# Editing a nanobody against an archaeal DUF504 protein

The target is a DUF504 domain-containing protein from Archaea.

Target sequence: MSTPRELLNRIKWSVSPSLEDVLVYYVDRGAPSDVGCVQGEVIEKLERGLFVLKGGTHIPYHRIFRIEHRGTPIYYREDKDPRAKPPRS

Starting nanobody, numbered sequentially along the chain: QVQLVETGGGLVQAGGSLRLSCATSGFISSVARNGWYRQAPGKERELVASIIAGRLTDYADSVKGRFTISRDNAKNTISLEMNSLKPDDTAVYYCNIYSHYPGRESNWGQGTQVTVSS

In silico complex, binder last:
Amino acid sequence: MSTPRELLNRIKWSVSPSLEDVLVYYVDRGAPSDVGCVQGEVIEKLERGLFVLKGGTHIPYHRIFRIEHRGTPIYYREDKDPRAKPPRS
Amino acid sequence: QVQLVETGGGLVQAGGSLRLSCATSGFISSVARNGWYRQAPGKERELVASIIAGRLTDYADSVKGRFTISRDNAKNTISLEMNSLKPDDTAVYYCNIYSHYPGRESNWGQGTQVTVSS
């Protein structure tokens, strides 16, 4: 299974330099339901351990639990999805 | 400043149905998280339903199978279909839009009353 970093780089360098039509879902503690979501177009850099959003936010790849490209899931880790786990009290 | 207006509240008999609508006066990001919250008298505001990027839904356990959240991008509206209503669903219902980018921002409507009589 390809890693999130490998998938994003593959799209960026082979299909769309701006990561067009990509959605990235990640664990964002403190956000509603602990889920964050960004469009590929707001990703400025794909670094070794993390990706960087326009505006400077750094997000580690290991927080990514789902990636969609052109509306199709290409990466999904149900075991990391906050919505699939038992509710936290 | 984004304005949110809830409509569709009212008085309904137990077992009945209501459809809430939330209209926005501004742009909703395609990746925004849209939510419905409710607050009953003397209780804390609680999440009822949310939809992320118009695709991924989440529901409070107390409403699963009875309520459905949806988003209509063409009309810039977020809806909550409520079926099989119970007196315990009585509350003020609030629409919320949450965005992660460019900065974290949360916008709330003023609420619409839903009252379910036995």
């Amino acid at each position: 299974m390809s890693t999130p970093r490998e998938l994003l780089n593959r799209i960026k360098w082979s299909v769309s330099p701006s990561l067009e039509d990509v959605l990235v879902y990640y664990v964002d503690r403190g956000a509603p339901s602990d889920v964050g979501c960004v469009q590929g177009e707001v990703i400025e850099k794909l670094e070794r351990g993390l990706f960087v959003l326009k505006g400077g936010t750094h997000i580690p790849y290991h927080r990514i639990f789902r990636i969609e490209h052109r509306g199709t899931p290409i990466y999904y880790r149900e075991d990391k999805d906050p919505r699939a786990k038992p509710p936290r009290s | 400043q984004v304005q949110l207006v809830e409509t569709g509240g009212g008085l309904v008999q137990a077992g009945g149905s209501l459809r809430l609508s939330c209209a926005t006066s501004g742009f909703i990001s395609s990746v925004a998280r849209n939510g419905w919250y409710r607050q009953a008298p003397g209780k804390e505001r609680e999440l009822v339903a949310s939809i992320i990027a118009g695709r991924l839904t989440d529901y409070a356990d107390s409403v699963k199978g009875r309520f459905t959240i949806s988003r209509d991008n063409a009309k810039n509206t977020i809806s909550l279909e409520m079926n099989s209503l119970k007196p315990d669903d009585t509350a003020v219902y609030y629409c919320n839009i949450y965005s992660h980018y460019p900065g974290r921002e949360s916008n709330w409507g003023q609420g619409t009353q839903v009252t379910v009589s036995s």

Every structure and binding outcome here was predicted by computer, and none was measured.

## The CDR loops and the target's strands

The first mutant was H100W, in the binder's CDR3, where His100 rested against the target's Gly36. In silico, the edit raised affinity greatly, and it was carried forward. Trp100 lay across the target's Val35, Gly36 and Cys37 and hydrogen-bonded to the Val35 backbone, while the binder's Val31 gained contact with target Leu23. Glycine leaves a strand's surface exposed, and the broad indole ring probably covered that space well.

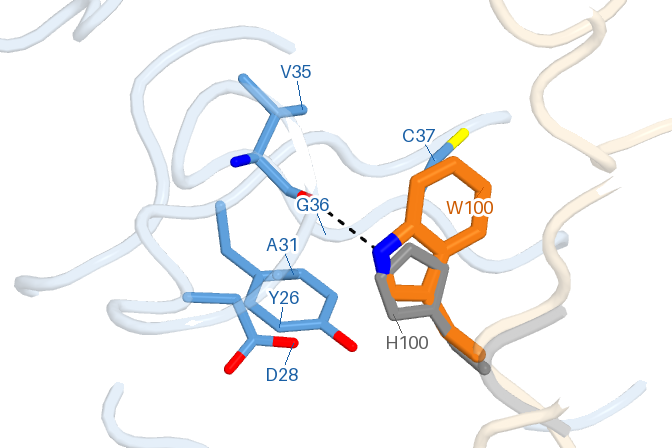
H100W beside target Val35, Gly36 and Cys37, with the old side chain in gray, the new one in orange and target residues in blue. Here and below, any dashes link polar atoms that lie close in one sampled model; only those that persist from model to model count as bonds in the text.

R55H changed a CDR2 arginine that formed a salt bridge with target Glu68, hydrogen-bonded to the Gly71 backbone and lay against both residues. The edit seemed to hurt predicted binding badly. No reliable pose emerged, so it was unclear whether the lost contacts or the histidine ring itself caused the trouble.

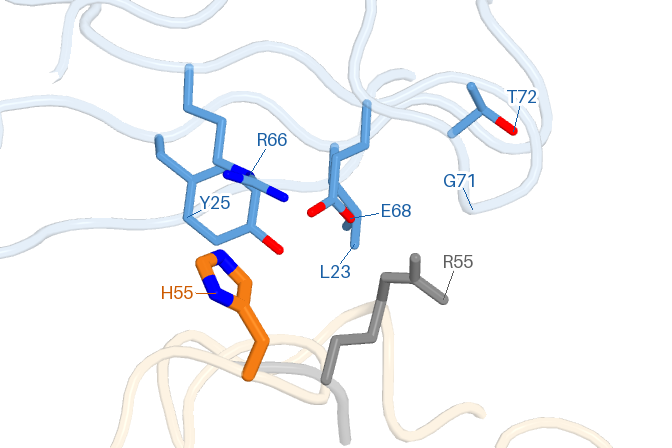
R55H near target Glu68 and Gly71.

Y98D replaced a CDR3 tyrosine that leaned on Ala31 and Pro32 in a target loop. Its modelled effect was to weaken binding sharply, and the complex could not be placed with confidence. A short, charged aspartate is probably a poor substitute for a ring on such a nonpolar patch.

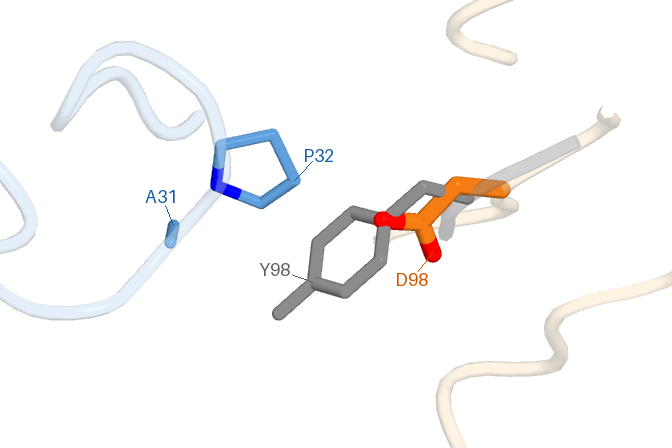
Y98D beside target Ala31 and Pro32.

R33W came at the same loop from CDR1, where the binder's Arg33 touched target Pro32. This mutant's predicted affinity increased, making it the best design so far. Trp33 kept the proline contact and added a hydrogen bond to target Ser33. Aromatic rings often sit well against proline, which may explain the gain.

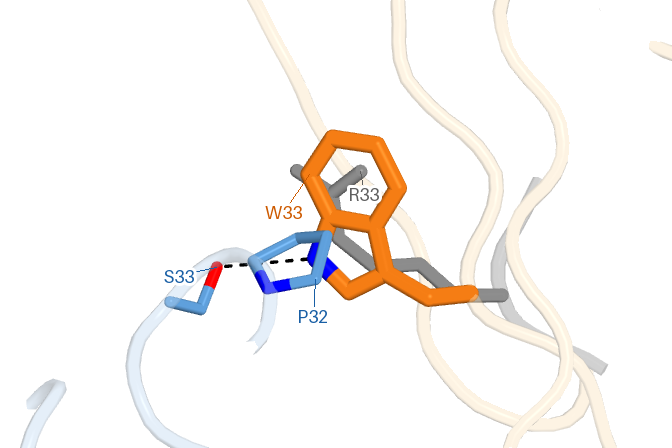
R33W next to target Pro32 and Ser33.

W100L swapped out the binder tryptophan that covered target Val35 through Cys37 and bonded to the backbone there. By the prediction, affinity fell steeply. Leu100 only grazed the target's Tyr26, Asp28 and Gly36. The binder's Val31 lost target Leu23, though its Ser30 gained a hydrogen bond to target Gln39. Hydrophobicity alone was apparently no replacement for a wide, flat ring.

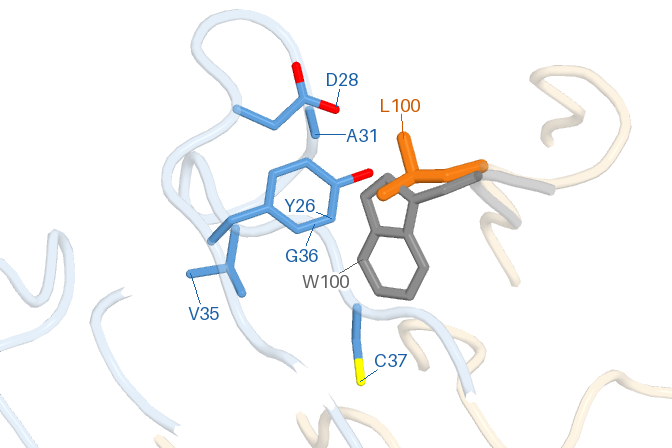
W100L among target Tyr26, Asp28, Val35, Gly36 and Cys37.

R55S returned to the binder arginine that engaged target Glu68 and Gly71. The edit seemed to make little difference to computed binding, and Arg55 stayed. Ser55 merely brushed target Tyr25, so the salt bridge looked dispensable. The earlier histidine result therefore probably reflected something about histidine itself, although the contacts did not show what.

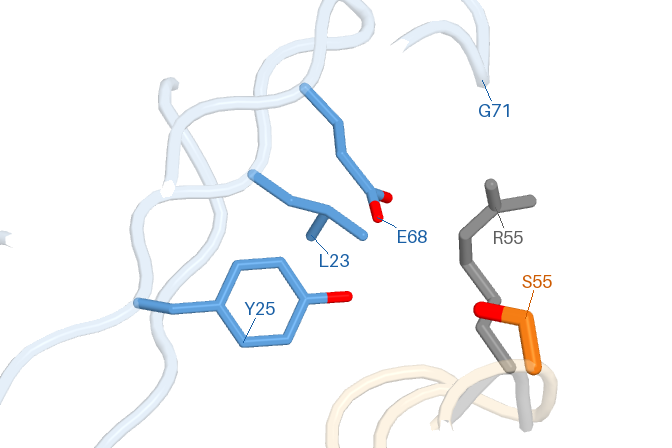
R55S near target Tyr25, Glu68 and Gly71.

## Around the target's Leu53 and Leu23

Y101M altered a CDR3 tyrosine that nestled against target Val42, Leu53 and Lys54 and hydrogen-bonded to the Lys54 backbone. In the model, it weakened binding. Met101 held on to Leu53 alone. Methionine is suitably greasy, but it lacks the ring and hydroxyl that likely let tyrosine span the whole patch.

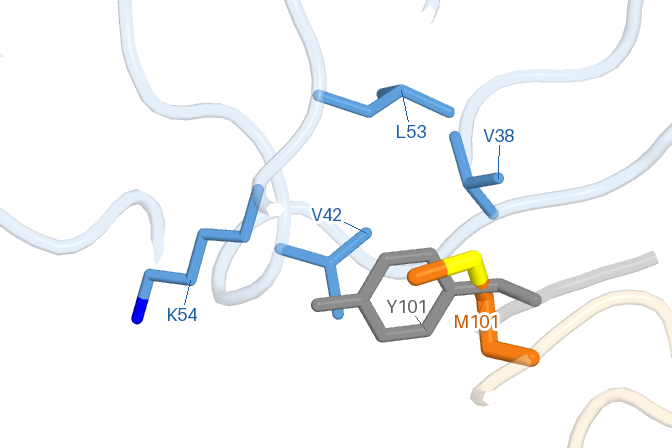
Y101M beside target Val42, Leu53 and Lys54.

Y101E put an acid in place of that same tyrosine, facing the target's Val42, Leu53 and Lys54. The mutant's predicted affinity dropped a long way. Glu101 found no lasting partner, despite the nearby lysine. The binder also lost its Val31 contact with target Leu23 and its Arg104 salt bridge to target Asp28, while gaining the bond from Ser30 to target Gln39. This patch seemed to want nonpolar coverage more than a complementary charge.

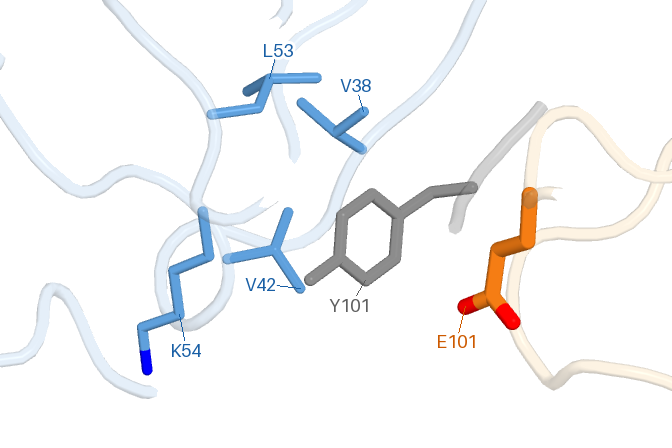
Y101E with target Val42, Leu53 and Lys54.

A53V enlarged a CDR2 alanine that only just reached target Leu23, Tyr25 and Cys37. In silico, affinity rose, and this became the best design so far. Val53 settled against Leu23, probably filling a small hydrophobic gap. The gain came even though the binder's Ile52 let go of target Tyr25 and its Arg55 lost target Gly71.

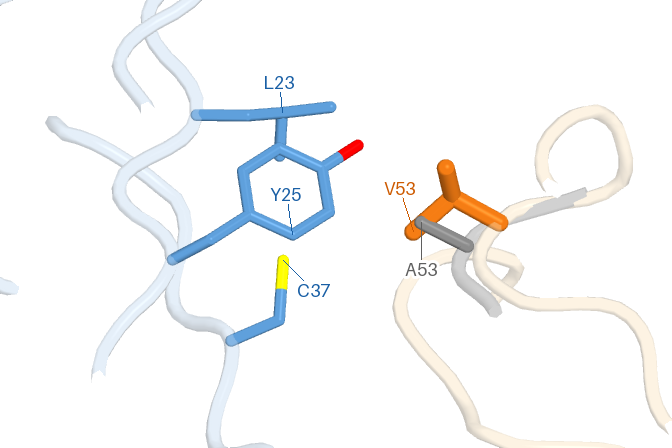
A53V facing target Leu23, Tyr25 and Cys37.

## The target's surface from Pro32 to Cys37

W100H restored the binder's original histidine in place of the tryptophan spanning target Val35, Gly36 and Cys37. It appeared to do heavy damage to predicted binding. His100 still touched Gly36 and bonded to the Val35 backbone, and it added a hydrogen bond to target Asp28. The binder's Ser30 also bonded to target Gln39. What disappeared was the packing against Val35 and Cys37, suggesting that tryptophan's breadth mattered more than extra hydrogen bonds.

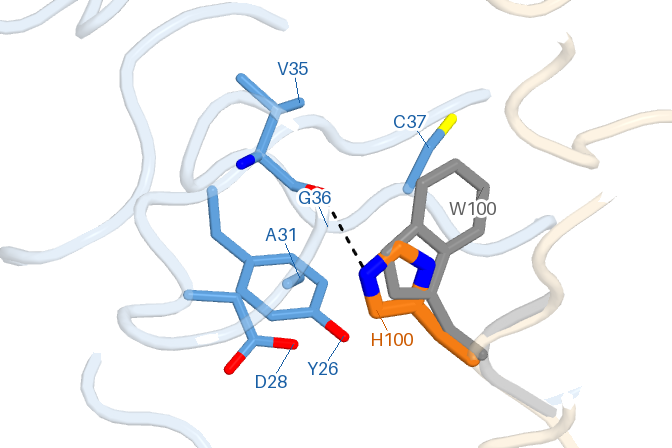
W100H among target Asp28, Val35, Gly36 and Cys37.

W33Y exchanged the binder tryptophan that rested on target Pro32 and hydrogen-bonded to target Ser33. It left modelled binding about as it was, and Trp33 was retained. Tyr33 kept the proline contact without the hydrogen bond, which pointed to the aromatic face as the useful feature.

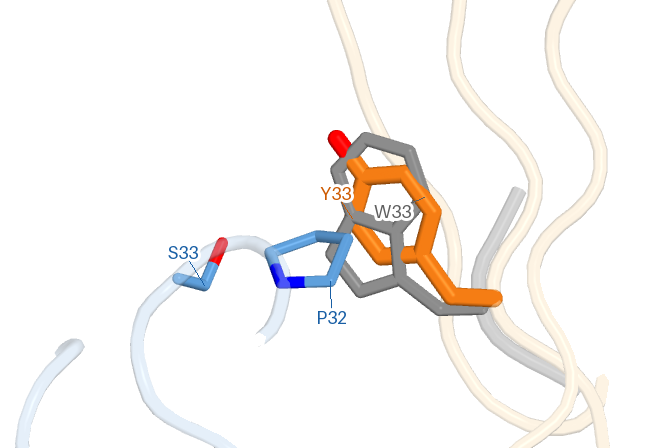
W33Y beside target Pro32 and Ser33.

## CDR2 near the target's Ser33 and Arg83

S50L added bulk at a binder serine that lightly touched target Ser33. This mutant's computed affinity decreased sharply. Leu50 reached target Pro32, and the binder's Ser30, Trp33 and Leu56 made new contacts with target Gln39, Val35 and Arg83, respectively. However, the binder's Val31 came away from target Leu23, Cys37 and Val38. The larger side chain may have nudged the nanobody out of its seat, trading away valuable hydrophobic packing.

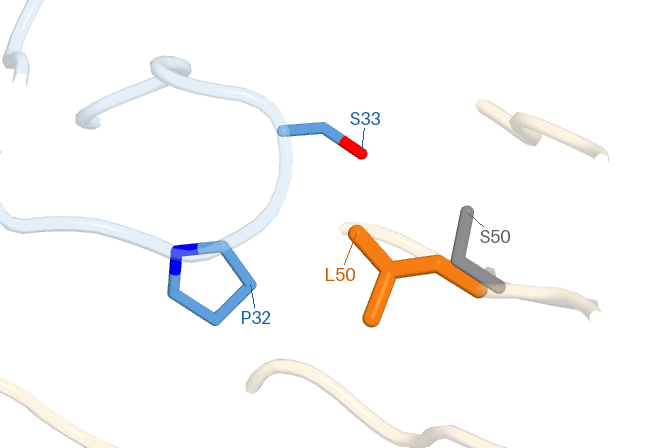
S50L near target Pro32 and Ser33.

D58I replaced a binder aspartate that had only a glancing contact with target Arg83. The prediction was for much lower affinity. Ile58 did pack against Arg83, but the binder's Ile52 shifted from target Val35 to Cys37, its Trp33 lost the bond to target Ser33, and its Tyr101 lost target Leu53. Removing a negative charge near the arginine may have hurt, as may the small rearrangements across the interface.

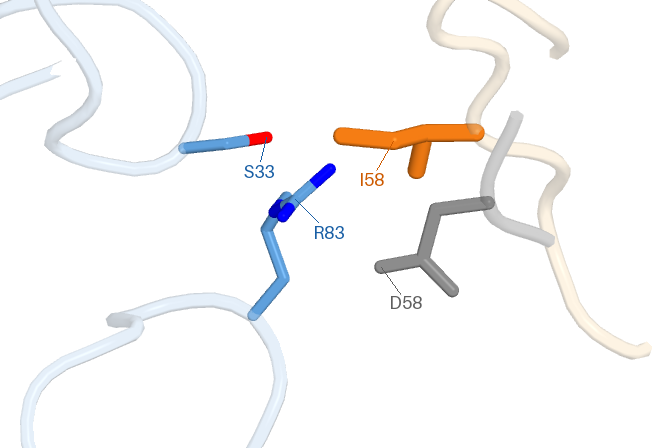
D58I near target Ser33 and Arg83.

## The target's Pro32 loop and Gln39

W33Q put an amide where the binder's tryptophan met target Pro32 and Ser33. The edit seemed to hurt binding in the model. Gln33 preserved both the proline contact and the serine hydrogen bond. Elsewhere, the binder's Val31 and Val53 both left target Leu23, with Val53 moving to target Cys37, and its Leu56 and Thr57 engaged target Arg83. The ring may have helped hold the nanobody in position, something the hydrogen bond alone could not do.

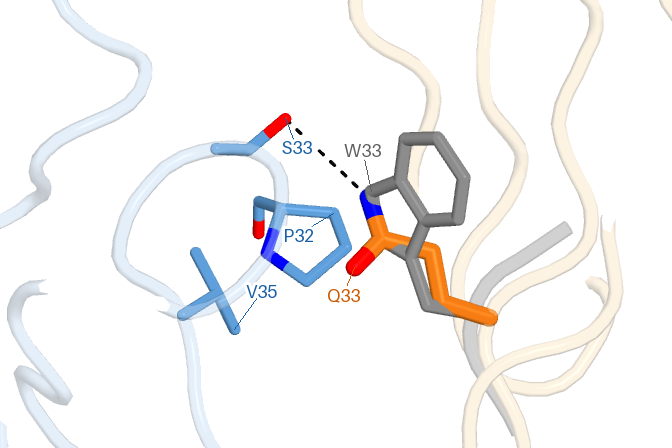
W33Q with target Pro32, Ser33 and Val35.

Y98E changed the binder tyrosine lying on target Ala31 and Pro32. Its predicted effect was to weaken binding severely. As with aspartate, there was no trustworthy pose to inspect. The longer acid offered no rescue, consistent with a patch that prefers a ring to a negative charge, although these mutants could not separate losing one from gaining the other.

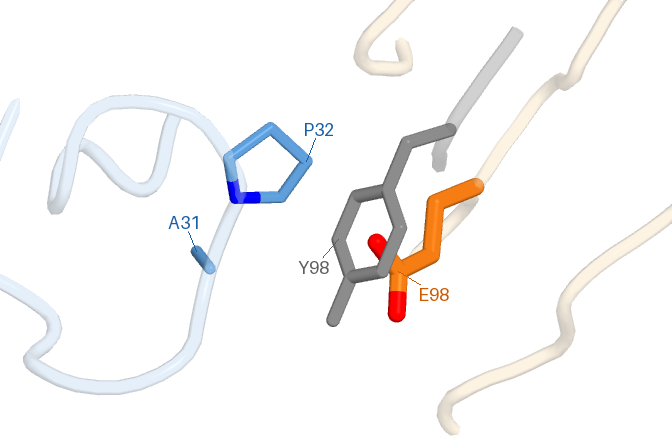
Y98E beside target Ala31 and Pro32.

S29T added a methyl group to a CDR1 serine with no consistent target contact. The mutant's predicted affinity was essentially maintained, and the edit was not kept. Thr29 was just as uninvolved, so the extra methyl presumably had nothing to act on.

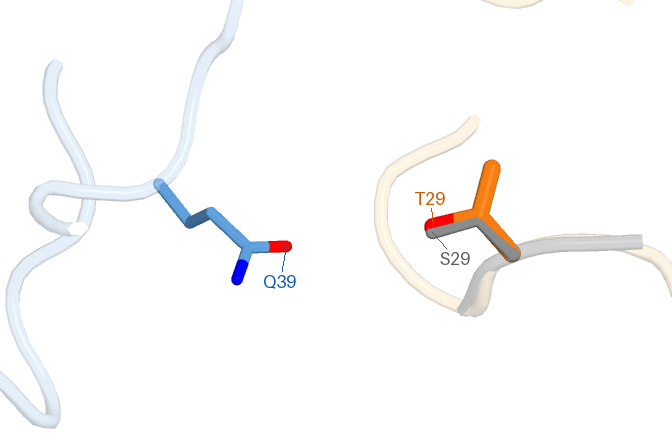
S29T with target Gln39.

W33V shrank the binder tryptophan that contacted target Pro32 and Ser33. In silico, it lowered affinity. Val33 still touched the proline, and the binder's Ser50 took over bonding to target Ser33. The binder's Val53 moved from target Leu23 to Tyr25, its Val31 lost target Leu23 and Val38, and its Leu56 gained target Arg83. As with glutamine, removing the aromatic ring seemed to loosen the grip on Leu23.

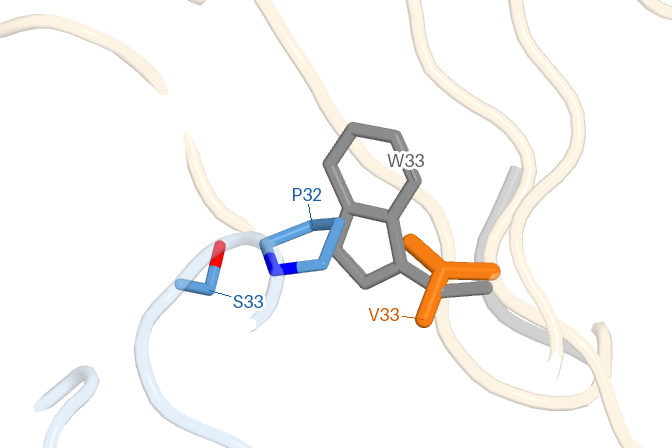
W33V next to target Pro32 and Ser33.

## What this target wants from a binder

The best design overall carried H100W+R33W+A53V. It had a confidently modelled interface and was predicted to bind far better than the starting nanobody.

Its sequence: QVQLVETGGGLVQAGGSLRLSCATSGFISSVAWNGWYRQAPGKERELVASIIVGRLTDYADSVKGRFTISRDNAKNTISLEMNSLKPDDTAVYYCNIYSWYPGRESNWGQGTQVTVSS

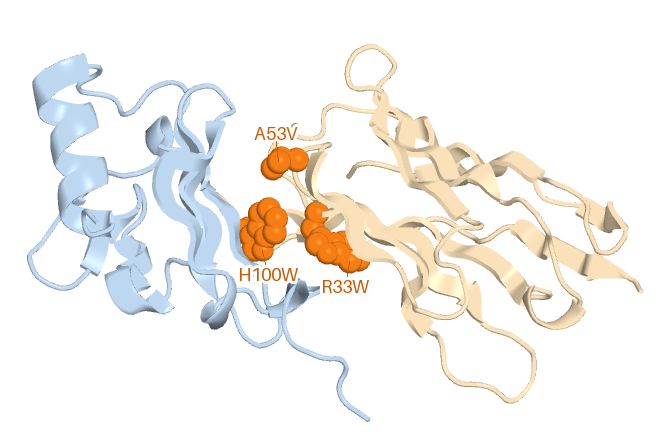
The whole final complex, with the target in pale blue, the binder in pale orange and side chains that differ from the start as orange spheres.

The predictions favored an interface carried by aromatic side chains. Binder position 100 did best with tryptophan spread over target Val35 through Cys37. Tyr98 suited the target's Ala31 and Pro32, and Tyr101 suited its Val42, Leu53 and Lys54. Binder position 33 accepted tryptophan or tyrosine against target Pro32, while arginine, glutamine and valine fared worse.

Compact hydrophobic residues supported those rings. Valine beat alanine at binder position 53, joining the binder's Val31 on target Leu23, a contact that several weaker mutants lost. The binder's Ile52, Leu56 and Arg104 also contacted the target, but they were never edited, so their importance remained untested.

The predictions argued against acids at binder positions 98 and 101, methionine at 101, leucine or histidine at 100, and histidine at 55, even though serine was tolerated there. They also favored leaving the binder's Ser50 and Asp58 alone over adding hydrophobic bulk. An extra contact was no guarantee of better predicted binding, especially when existing packing was lost along the way.